# Nanobody variants against an IcmF C-terminal domain

A tryptophan on a β-strand is the most distinctive residue of this site on the type VI secretion system IcmF C-terminal domain-containing protein from Arenimonas sp. SCN 70-307. Every structure and outcome here is a model prediction, and experiments might disagree.

Target: MLAEAKRIASAFPGTEQASKAARVIPAIQAKVDAFAEIQAQEASARKWTYASSKDELTGKQGYTAWLQSENQIELKFPYQGPQRAQLTIRESPQYGFDVMFSIQRGQLLCSSYDGCSVQVRIDEAPPRRWRAMPPSDHSNETLFLGNERELYRSIRGAKEVRIQAEIYQAGAPTFIFDVSGFEESKFKPKS

Starting nanobody: QVQLQESGGGLVQAGGSLRLSCAASGNTFDIYAMGWYRQAPGKEREFVASIIIFVWTDYADSVKGRFTISRDNAKNTVYLQMNSLKPEDTAVYYCAVKLYLGRSRAYYEDYWGQGTQVTVSS

Backbone model:
Amino acid sequence: MLAEAKRIASAFPGTEQASKAARVIPAIQAKVDAFAEIQAQEASARKWTYASSKDELTGKQGYTAWLQSENQIELKFPYQGPQRAQLTIRESPQYGFDVMFSIQRGQLLCSSYDGCSVQVRIDEAPPRRWRAMPPSDHSNETLFLGNERELYRSIRGAKEVRIQAEIYQAGAPTFIFDVSGFEESKFKPKS
Amino acid sequence: QVQLQESGGGLVQAGGSLRLSCAASGNTFDIYAMGWYRQAPGKEREFVASIIIFVWTDYADSVKGRFTISRDNAKNTVYLQMNSLKPEDTAVYYCAVKLYLGRSRAYYEDYWGQGTQVTVSS
Repeated sequence: MLAEAKRIASAFPGTEQASKAARVIPAIQAKVDAFAEIQAQEASARKWTYASSKDELTGKQGYTAWLQSENQIELKFPYQGPQRAQLTIRESPQYGFDVMFSIQRGQLLCSSYDGCSVQVRIDEAPPRRWRAMPPSDHSNETLFLGNERELYRSIRGAKEVRIQAEIYQAGAPTFIFDVSGFEESKFKPKS
Repeated sequence: QVQLQESGGGLVQAGGSLRLSCAASGNTFDIYAMGWYRQAPGKEREFVASIIIFVWTDYADSVKGRFTISRDNAKNTVYLQMNSLKPEDTAVYYCAVKLYLGRSRAYYEDYWGQGTQVTVSS
């Protein structure tokens, strides 16, 4: 659309069509720029992102690292639309170390009393079961993965992580994470 | 506990733009969601936009296509870029965060900023 408007404006100067094309170019360019920004943000979200801050009361440093899956899934009503999963690693000075797996919309199947397991594949190693627990408020979009420091050490050294989790009315889809390029200078958990 | 500092409100002509900022400090590594609500005189507070788990955005229908929420992770700051402003966007805009507290006793707790006035003249 933008290139076509520019071609008309330049190829047929002095016509009403060229004048109309020239008048809409700024608005079309703004839409093209907005779309490119969204695409860049989505691509950046599939790479590791980091945040840190200092607890002002205790002076202790907290860290978070996260990324979204390379693949998307689509769920049925009421959770329609493409979505990615997210892997988050958090060291909270107050609450400790967590590795969290989240989806945007849907219900991860995990018992509040017994927990559940997910399948995790690190690079080319065979998949292993990892215990998981849902949040205690019964929300269904996040799982806290067990043996979180062991899992972190495996992720930190890996290129690819695959996580298969059961989703209500959607079987057990697999999410693929490009975990390469982890920057240890930006995420420094204790021990 | 999180402290929120809002800025960027003001007076603007219809069709204009403003960018609101909300800087979070304190236990920002526990934040689950950050967002904006607004309250016009005589009306209930209403949802405007949110970012969930750093990346997933949502918008009220009345602002879709005109407003964009974003986050600067290094500064723990969320922004609301408001374009094509209309007189009906006039309100006090509140930053809100939802904390995700404790692994084994995880629950959400909402924190609110003091609000910043946005006035859109016709």

Numbering is sequential along each chain, without an antibody scheme. The tryptophan is target W66, which lies among strands carrying Q86, R90 and F144, bordered by Y95 and a loop spanning P134 to S139. Mutations always belong to the binder. Each variant is built on and compared with the reference, the best design so far, initially the starting nanobody.

1. With F54I+R103W, predicted affinity falls sharply. In the reference, CDR2's F54 rests on target T64 and W66, while CDR3's R103 forms salt bridges with target D98 and E148. The variant gives up both an aromatic contact and a charge pairing, and has no reliable pose to show which matters more.

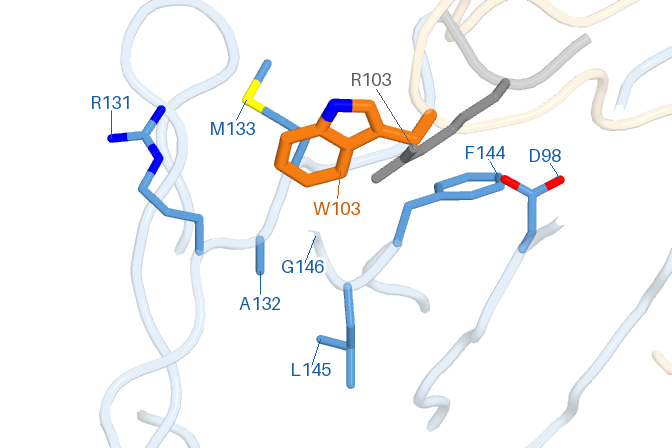
R103W near target D98 and F144, with the old side chain gray, the new one orange and target residues blue. Each close-up shows one of several predicted models, with close polar atoms joined by dashes; the discussion ignores those that don't recur across predictions.

2. F29N+I53A+F54G comes out behind in the prediction. In CDR1, N29 trades the phenylalanine's packing on target G62, S92 and P93 for contacts with S52 and Y63 and hydrogen bonds to S53 and the G62 backbone. A53 keeps its backbone bond to target Q86 but loses the packing there, and G54 only grazes W66. The new polar contacts apparently cannot replace the lost hydrophobic surface.

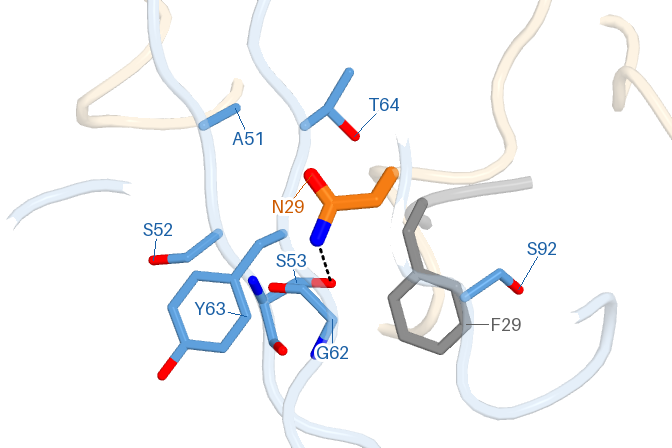
F29N beside target S52, S53, G62 and Y63.

3. Computed binding goes down steeply for F54N+L101V+A106D. The ring against target W66 is removed again, the leucine against target Y95 is shortened, and an acid replaces an alanine near target D137. Lost packing and charge repulsion are both plausible, but no dependable pose emerges.

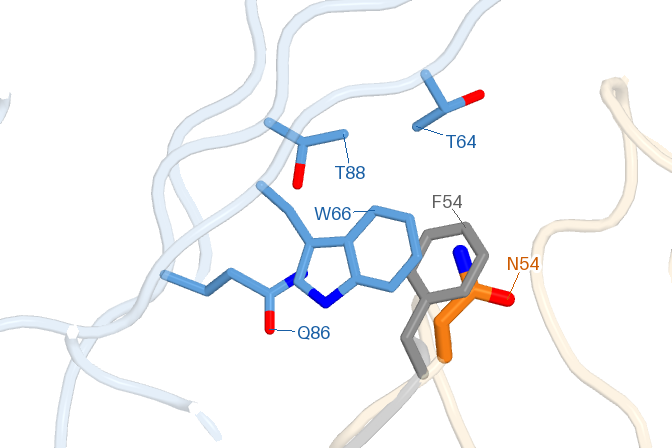
F54N with target T64, W66, Q86 and T88.

4. G102F+Y107R lowers predicted affinity. Of these CDR3 residues, G102 only brushes target Y95, and Y107 has no stable contact. A phenyl ring might crowd the loop or restrict its backbone, though the variant's placement is too uncertain to tell.

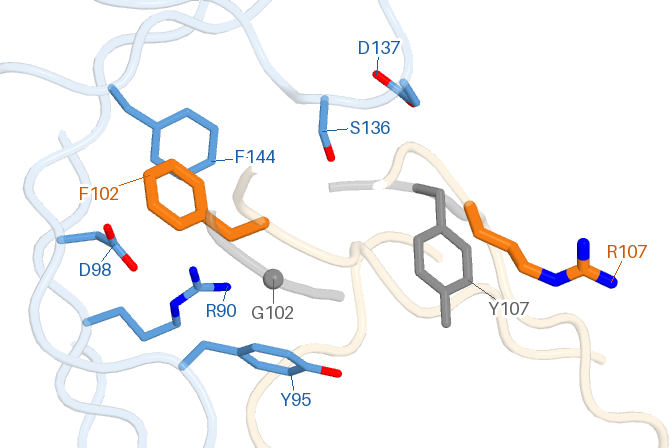
G102F and Y107R with target R90, Y95, D98 and S136.

5. F29W+L101S falls behind in the prediction. It enlarges the ring lying against target G62, S92 and P93, and puts a small polar group where leucine covered target Y95. Either could spoil the fit, and the model settles on no clear pose.

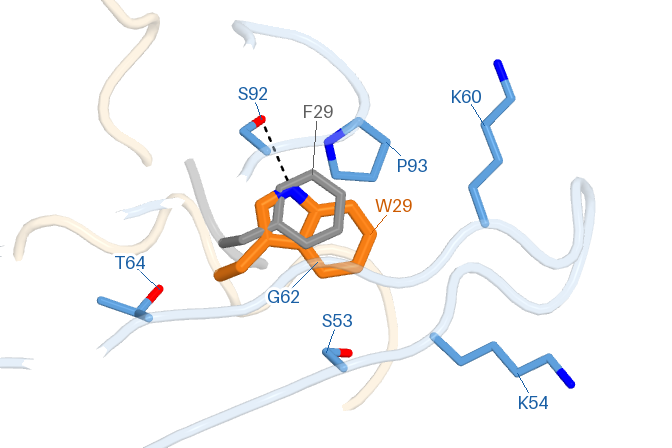
F29W near target G62, S92 and P93.

6. For D30N+Y100R+A106G, predicted affinity drops heavily. D30 had paired with target R90, while Y100 bonded to R90 through its backbone and packed on target M100, P135 and F144. Neutralizing the acid and bringing in arginine could create repulsion near R90, besides removing the ring. Without a trustworthy pose, this remains conjecture.

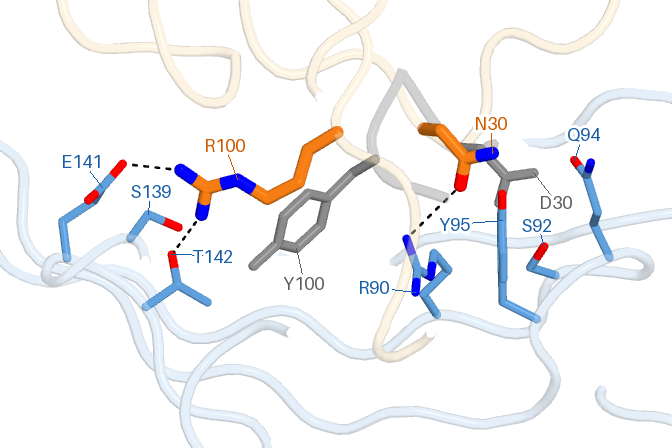
Y100R and D30N around target R90, S92 and Y95.

7. Computed binding goes up with I53L+G102S. L53 retains the backbone hydrogen bond to target Q86, although the isoleucine's packing there is gone. Position 102, formerly just grazing target Y95, now makes backbone hydrogen bonding with target S136. Tying CDR3 to that loop may help, but the mutations are not separated. Both enter the reference.

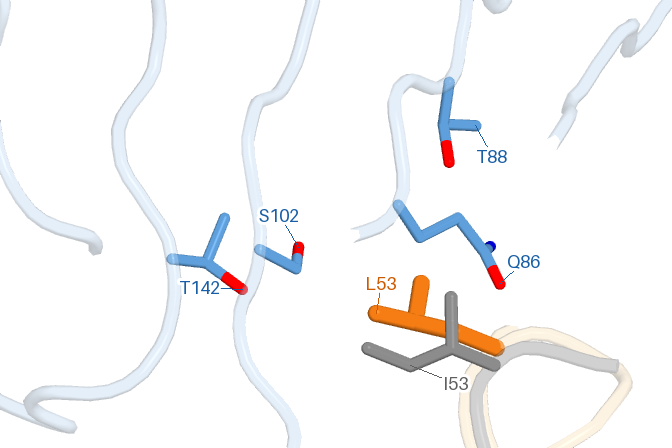
I53L among target Q86, T88, S102 and T142.

8. D30S+R103G comes out ahead in the prediction. D30, by now contacting target S92 and Y95, gives way to a serine whose backbone bonds to target R90. G103 surrenders the salt bridges to target D98 and E148 and the packing on F144, gaining a backbone bond to D98. Binder N27 also moves from target Q94 to Y95. Smaller side chains may let the main chain approach more closely, and this variant becomes the reference.

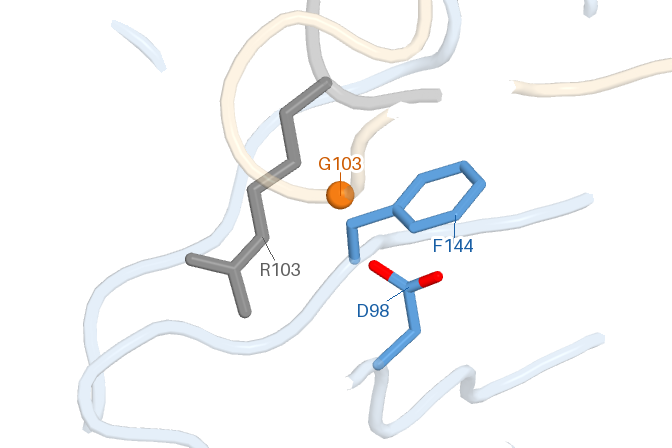
R103G near target D98 and F144, with the old binder overlaid on the new pose.

9. W56Y+Y100R+Y108N brings a large fall in predicted affinity, with no credible pose. CDR2's W56 had spread across target A85, Q86 and S102 to Q104. Y100 had packed on target P135, D137 and F144 and hydrogen bonded to D137 and S139, while Y108 lay against S136 and D137. Shrinking or removing these rings together probably strips away too much contact surface.

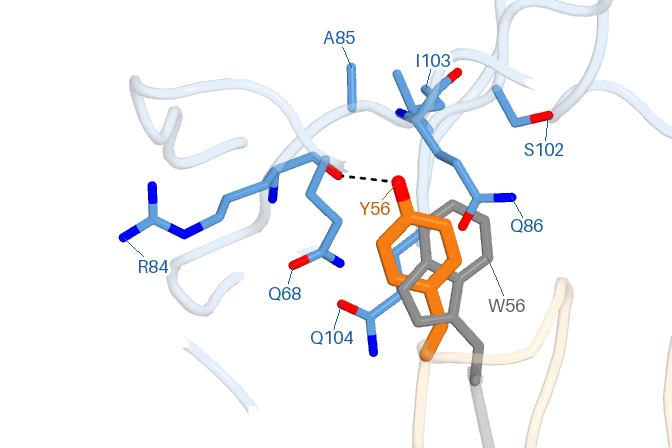
W56Y beside target A85, Q86, S102, I103 and Q104.

10. Under S30G+V55D+G103R, computed binding goes down. D55 hydrogen bonds to and packs on target W66, which valine scarcely reached, and R103 regains target E148 and F144. However, the binder shifts, losing the backbone bonds from positions 30, 53 and 103 to target R90, Q86 and D98. Those bonds seem more valuable than the side-chain contacts gained.

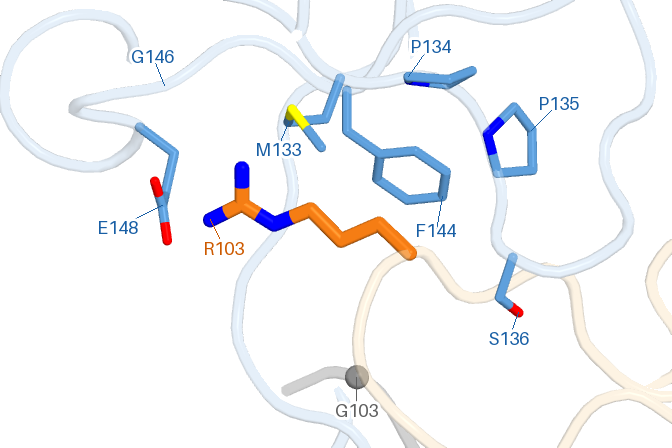
G103R near target F144 and E148, with the old binder overlaid on the new pose.

11. L53Y+A106S lands far behind in the prediction. In the reference, L53 holds target Q86 through its backbone, and A106 packs on target P135 and F144 while its backbone bonds to S136. Added bulk or polarity could disturb either close approach, but the pose is unresolved.

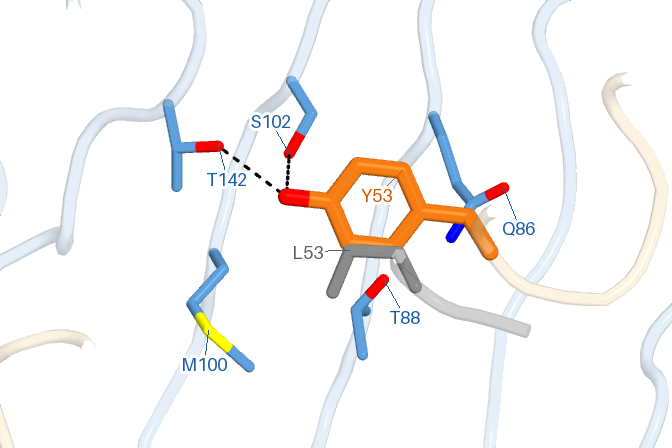
L53Y with target Q86, T88, M100 and S102.

12. Predicted affinity also falls steeply with L53Y+R105Y+Y108H, again without a reliable pose. R105 had little contact with target S136, whereas Y108 packed on S136 and D137. The tyrosine at 53, shared with the previous variant, suggests limited room near target Q86, although it is never tested alone.

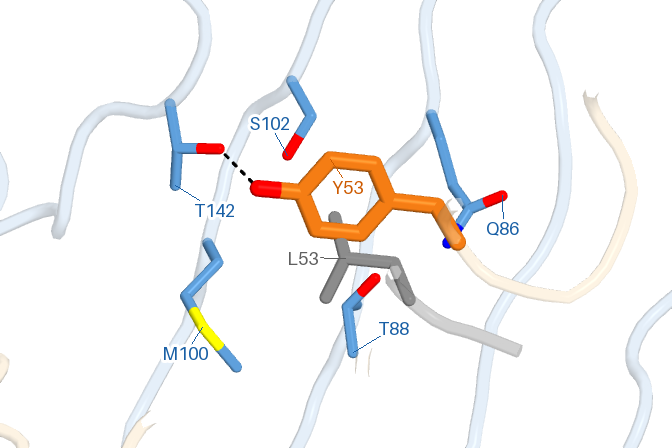
L53Y facing target Q86, S102 and T142.

13. With F29T+A106G+Y107R, predicted affinity rises. T29 keeps only target G62 from the phenylalanine's broad patch. G106 loses the packing on target P135 and F144 but preserves backbone bonding to S136, which R107, like the tyrosine, hardly reaches. The contacts do not explain the gain. All three mutations carry forward, although A106G and Y107R each appeared earlier in a losing combination.

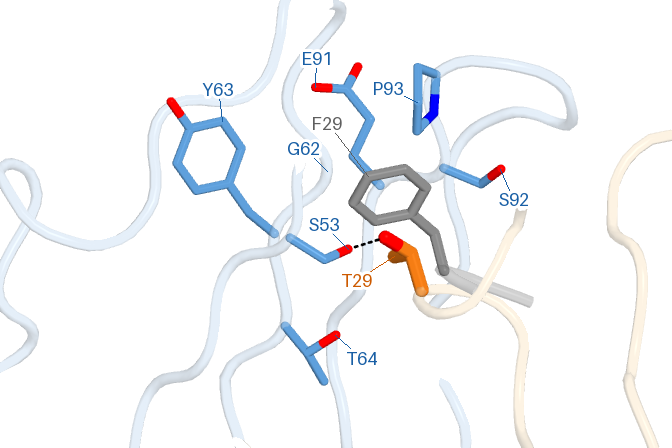
F29T beside target S53, G62, S92 and P93.

14. G26R+Y100M sends computed binding far down. CDR1's R26 merely skims target D55, L57 and Q94, where glycine had no lasting contact. Binder M100 keeps the backbone bond to target R90 and the packing on F144, but loses P135, D137 and S139. Methionine supplies hydrophobic bulk without tyrosine's flat ring or hydroxyl, which likely accounts for much of the loss.

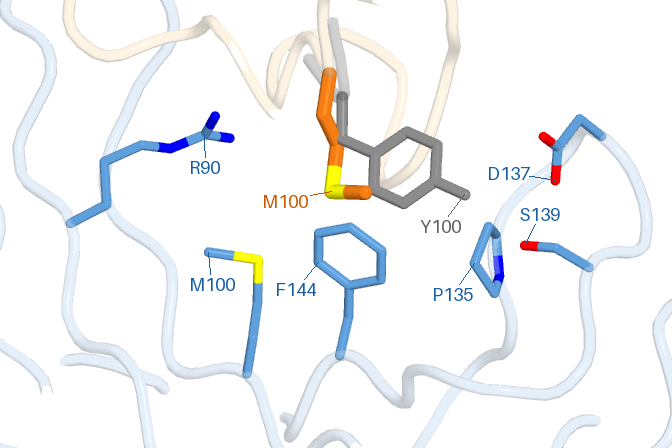
Y100M among target R90, P135, D137, S139 and F144.

15. L53H+Y100T comes out far behind in the prediction. H53 keeps the bond to target Q86 and adds hydrogen bonds to target S102 and T142, while binder Y32 loses its hold on T142. T100 bonds to target R90 but no longer reaches P135, D137, S139 or F144. As with methionine, keeping R90 appears insufficient once the tyrosine's other contacts disappear.

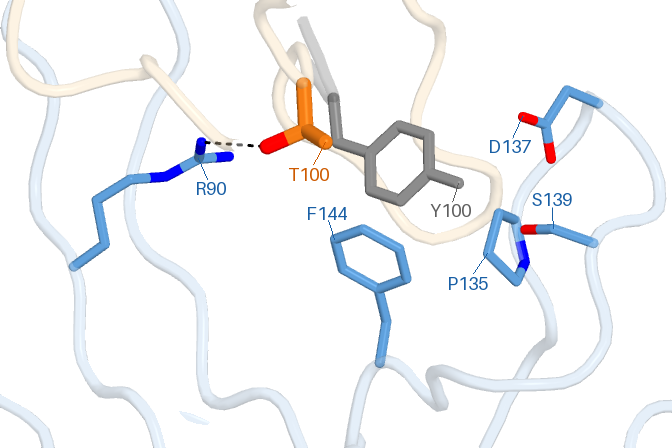
Y100T with target R90, P135, D137, S139 and F144.

16. Computed binding goes up for T29S+S102G+D110Y. S29 rests on target G62 as threonine did. Binder S102, no longer bonded to target S136, only grazes R90, Y95 and D98, as does the restored glycine. Neither residue at CDR3 position 110 makes steady contact. The contacts leave the gain unexplained, though loop shape or the removal of a negative charge could contribute. This variant becomes the reference.

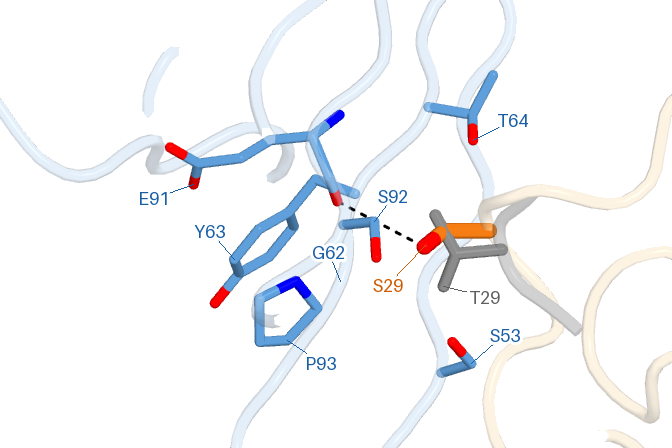
T29S beside target S53, G62, Y63 and T64.

Variant 16 is the best design overall, far ahead of the start in predicted affinity and with a confidently modelled interface. It carries F29S+D30S+I53L+R103G+A106G+Y107R+D110Y.

Final nanobody: QVQLQESGGGLVQAGGSLRLSCAASGNTSSIYAMGWYRQAPGKEREFVASIILFVWTDYADSVKGRFTISRDNAKNTVYLQMNSLKPEDTAVYYCAVKLYLGGSRGRYEYYWGQGTQVTVSS

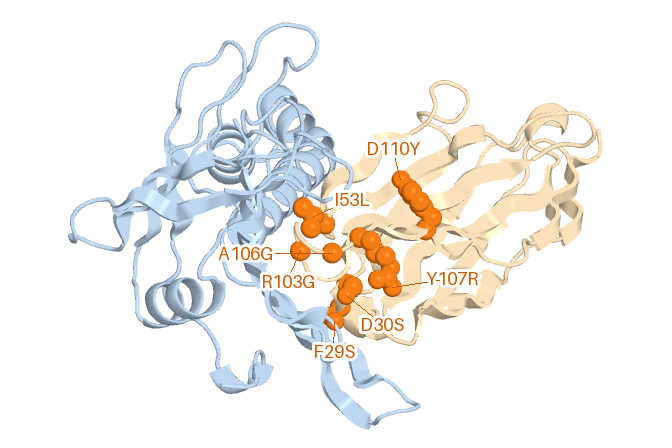
The final complex, with the target pale blue, the binder pale orange and side chains that differ from the start as orange spheres.

The predictions favor a binder that lays aromatic side chains across this site. The strongest case is Y100, whose ring meets target P135 and F144 and whose hydroxyl suits the polar D137 and S139; every variant replacing it falls far behind. F54 against target T64 and W66, W56 across Q86 and S102 to Q104, Y108 on S136 and D137, and the aliphatic L101 on Y95 are also worth keeping. Binder Y32 bonding to target T142 and K98 pairing with D137 add polar support.

Around these anchors, the predictions favor small residues at binder positions 29, 30, 103 and 106, leucine at 53, and backbone hydrogen bonds to target R90 and Q86. They disfavor larger rings at 29, aromatic residues at 53 or 102, and restoring the salt bridge from 103 at the expense of backbone bonds. Every variant combines mutations, so each preference for a single position remains an inference.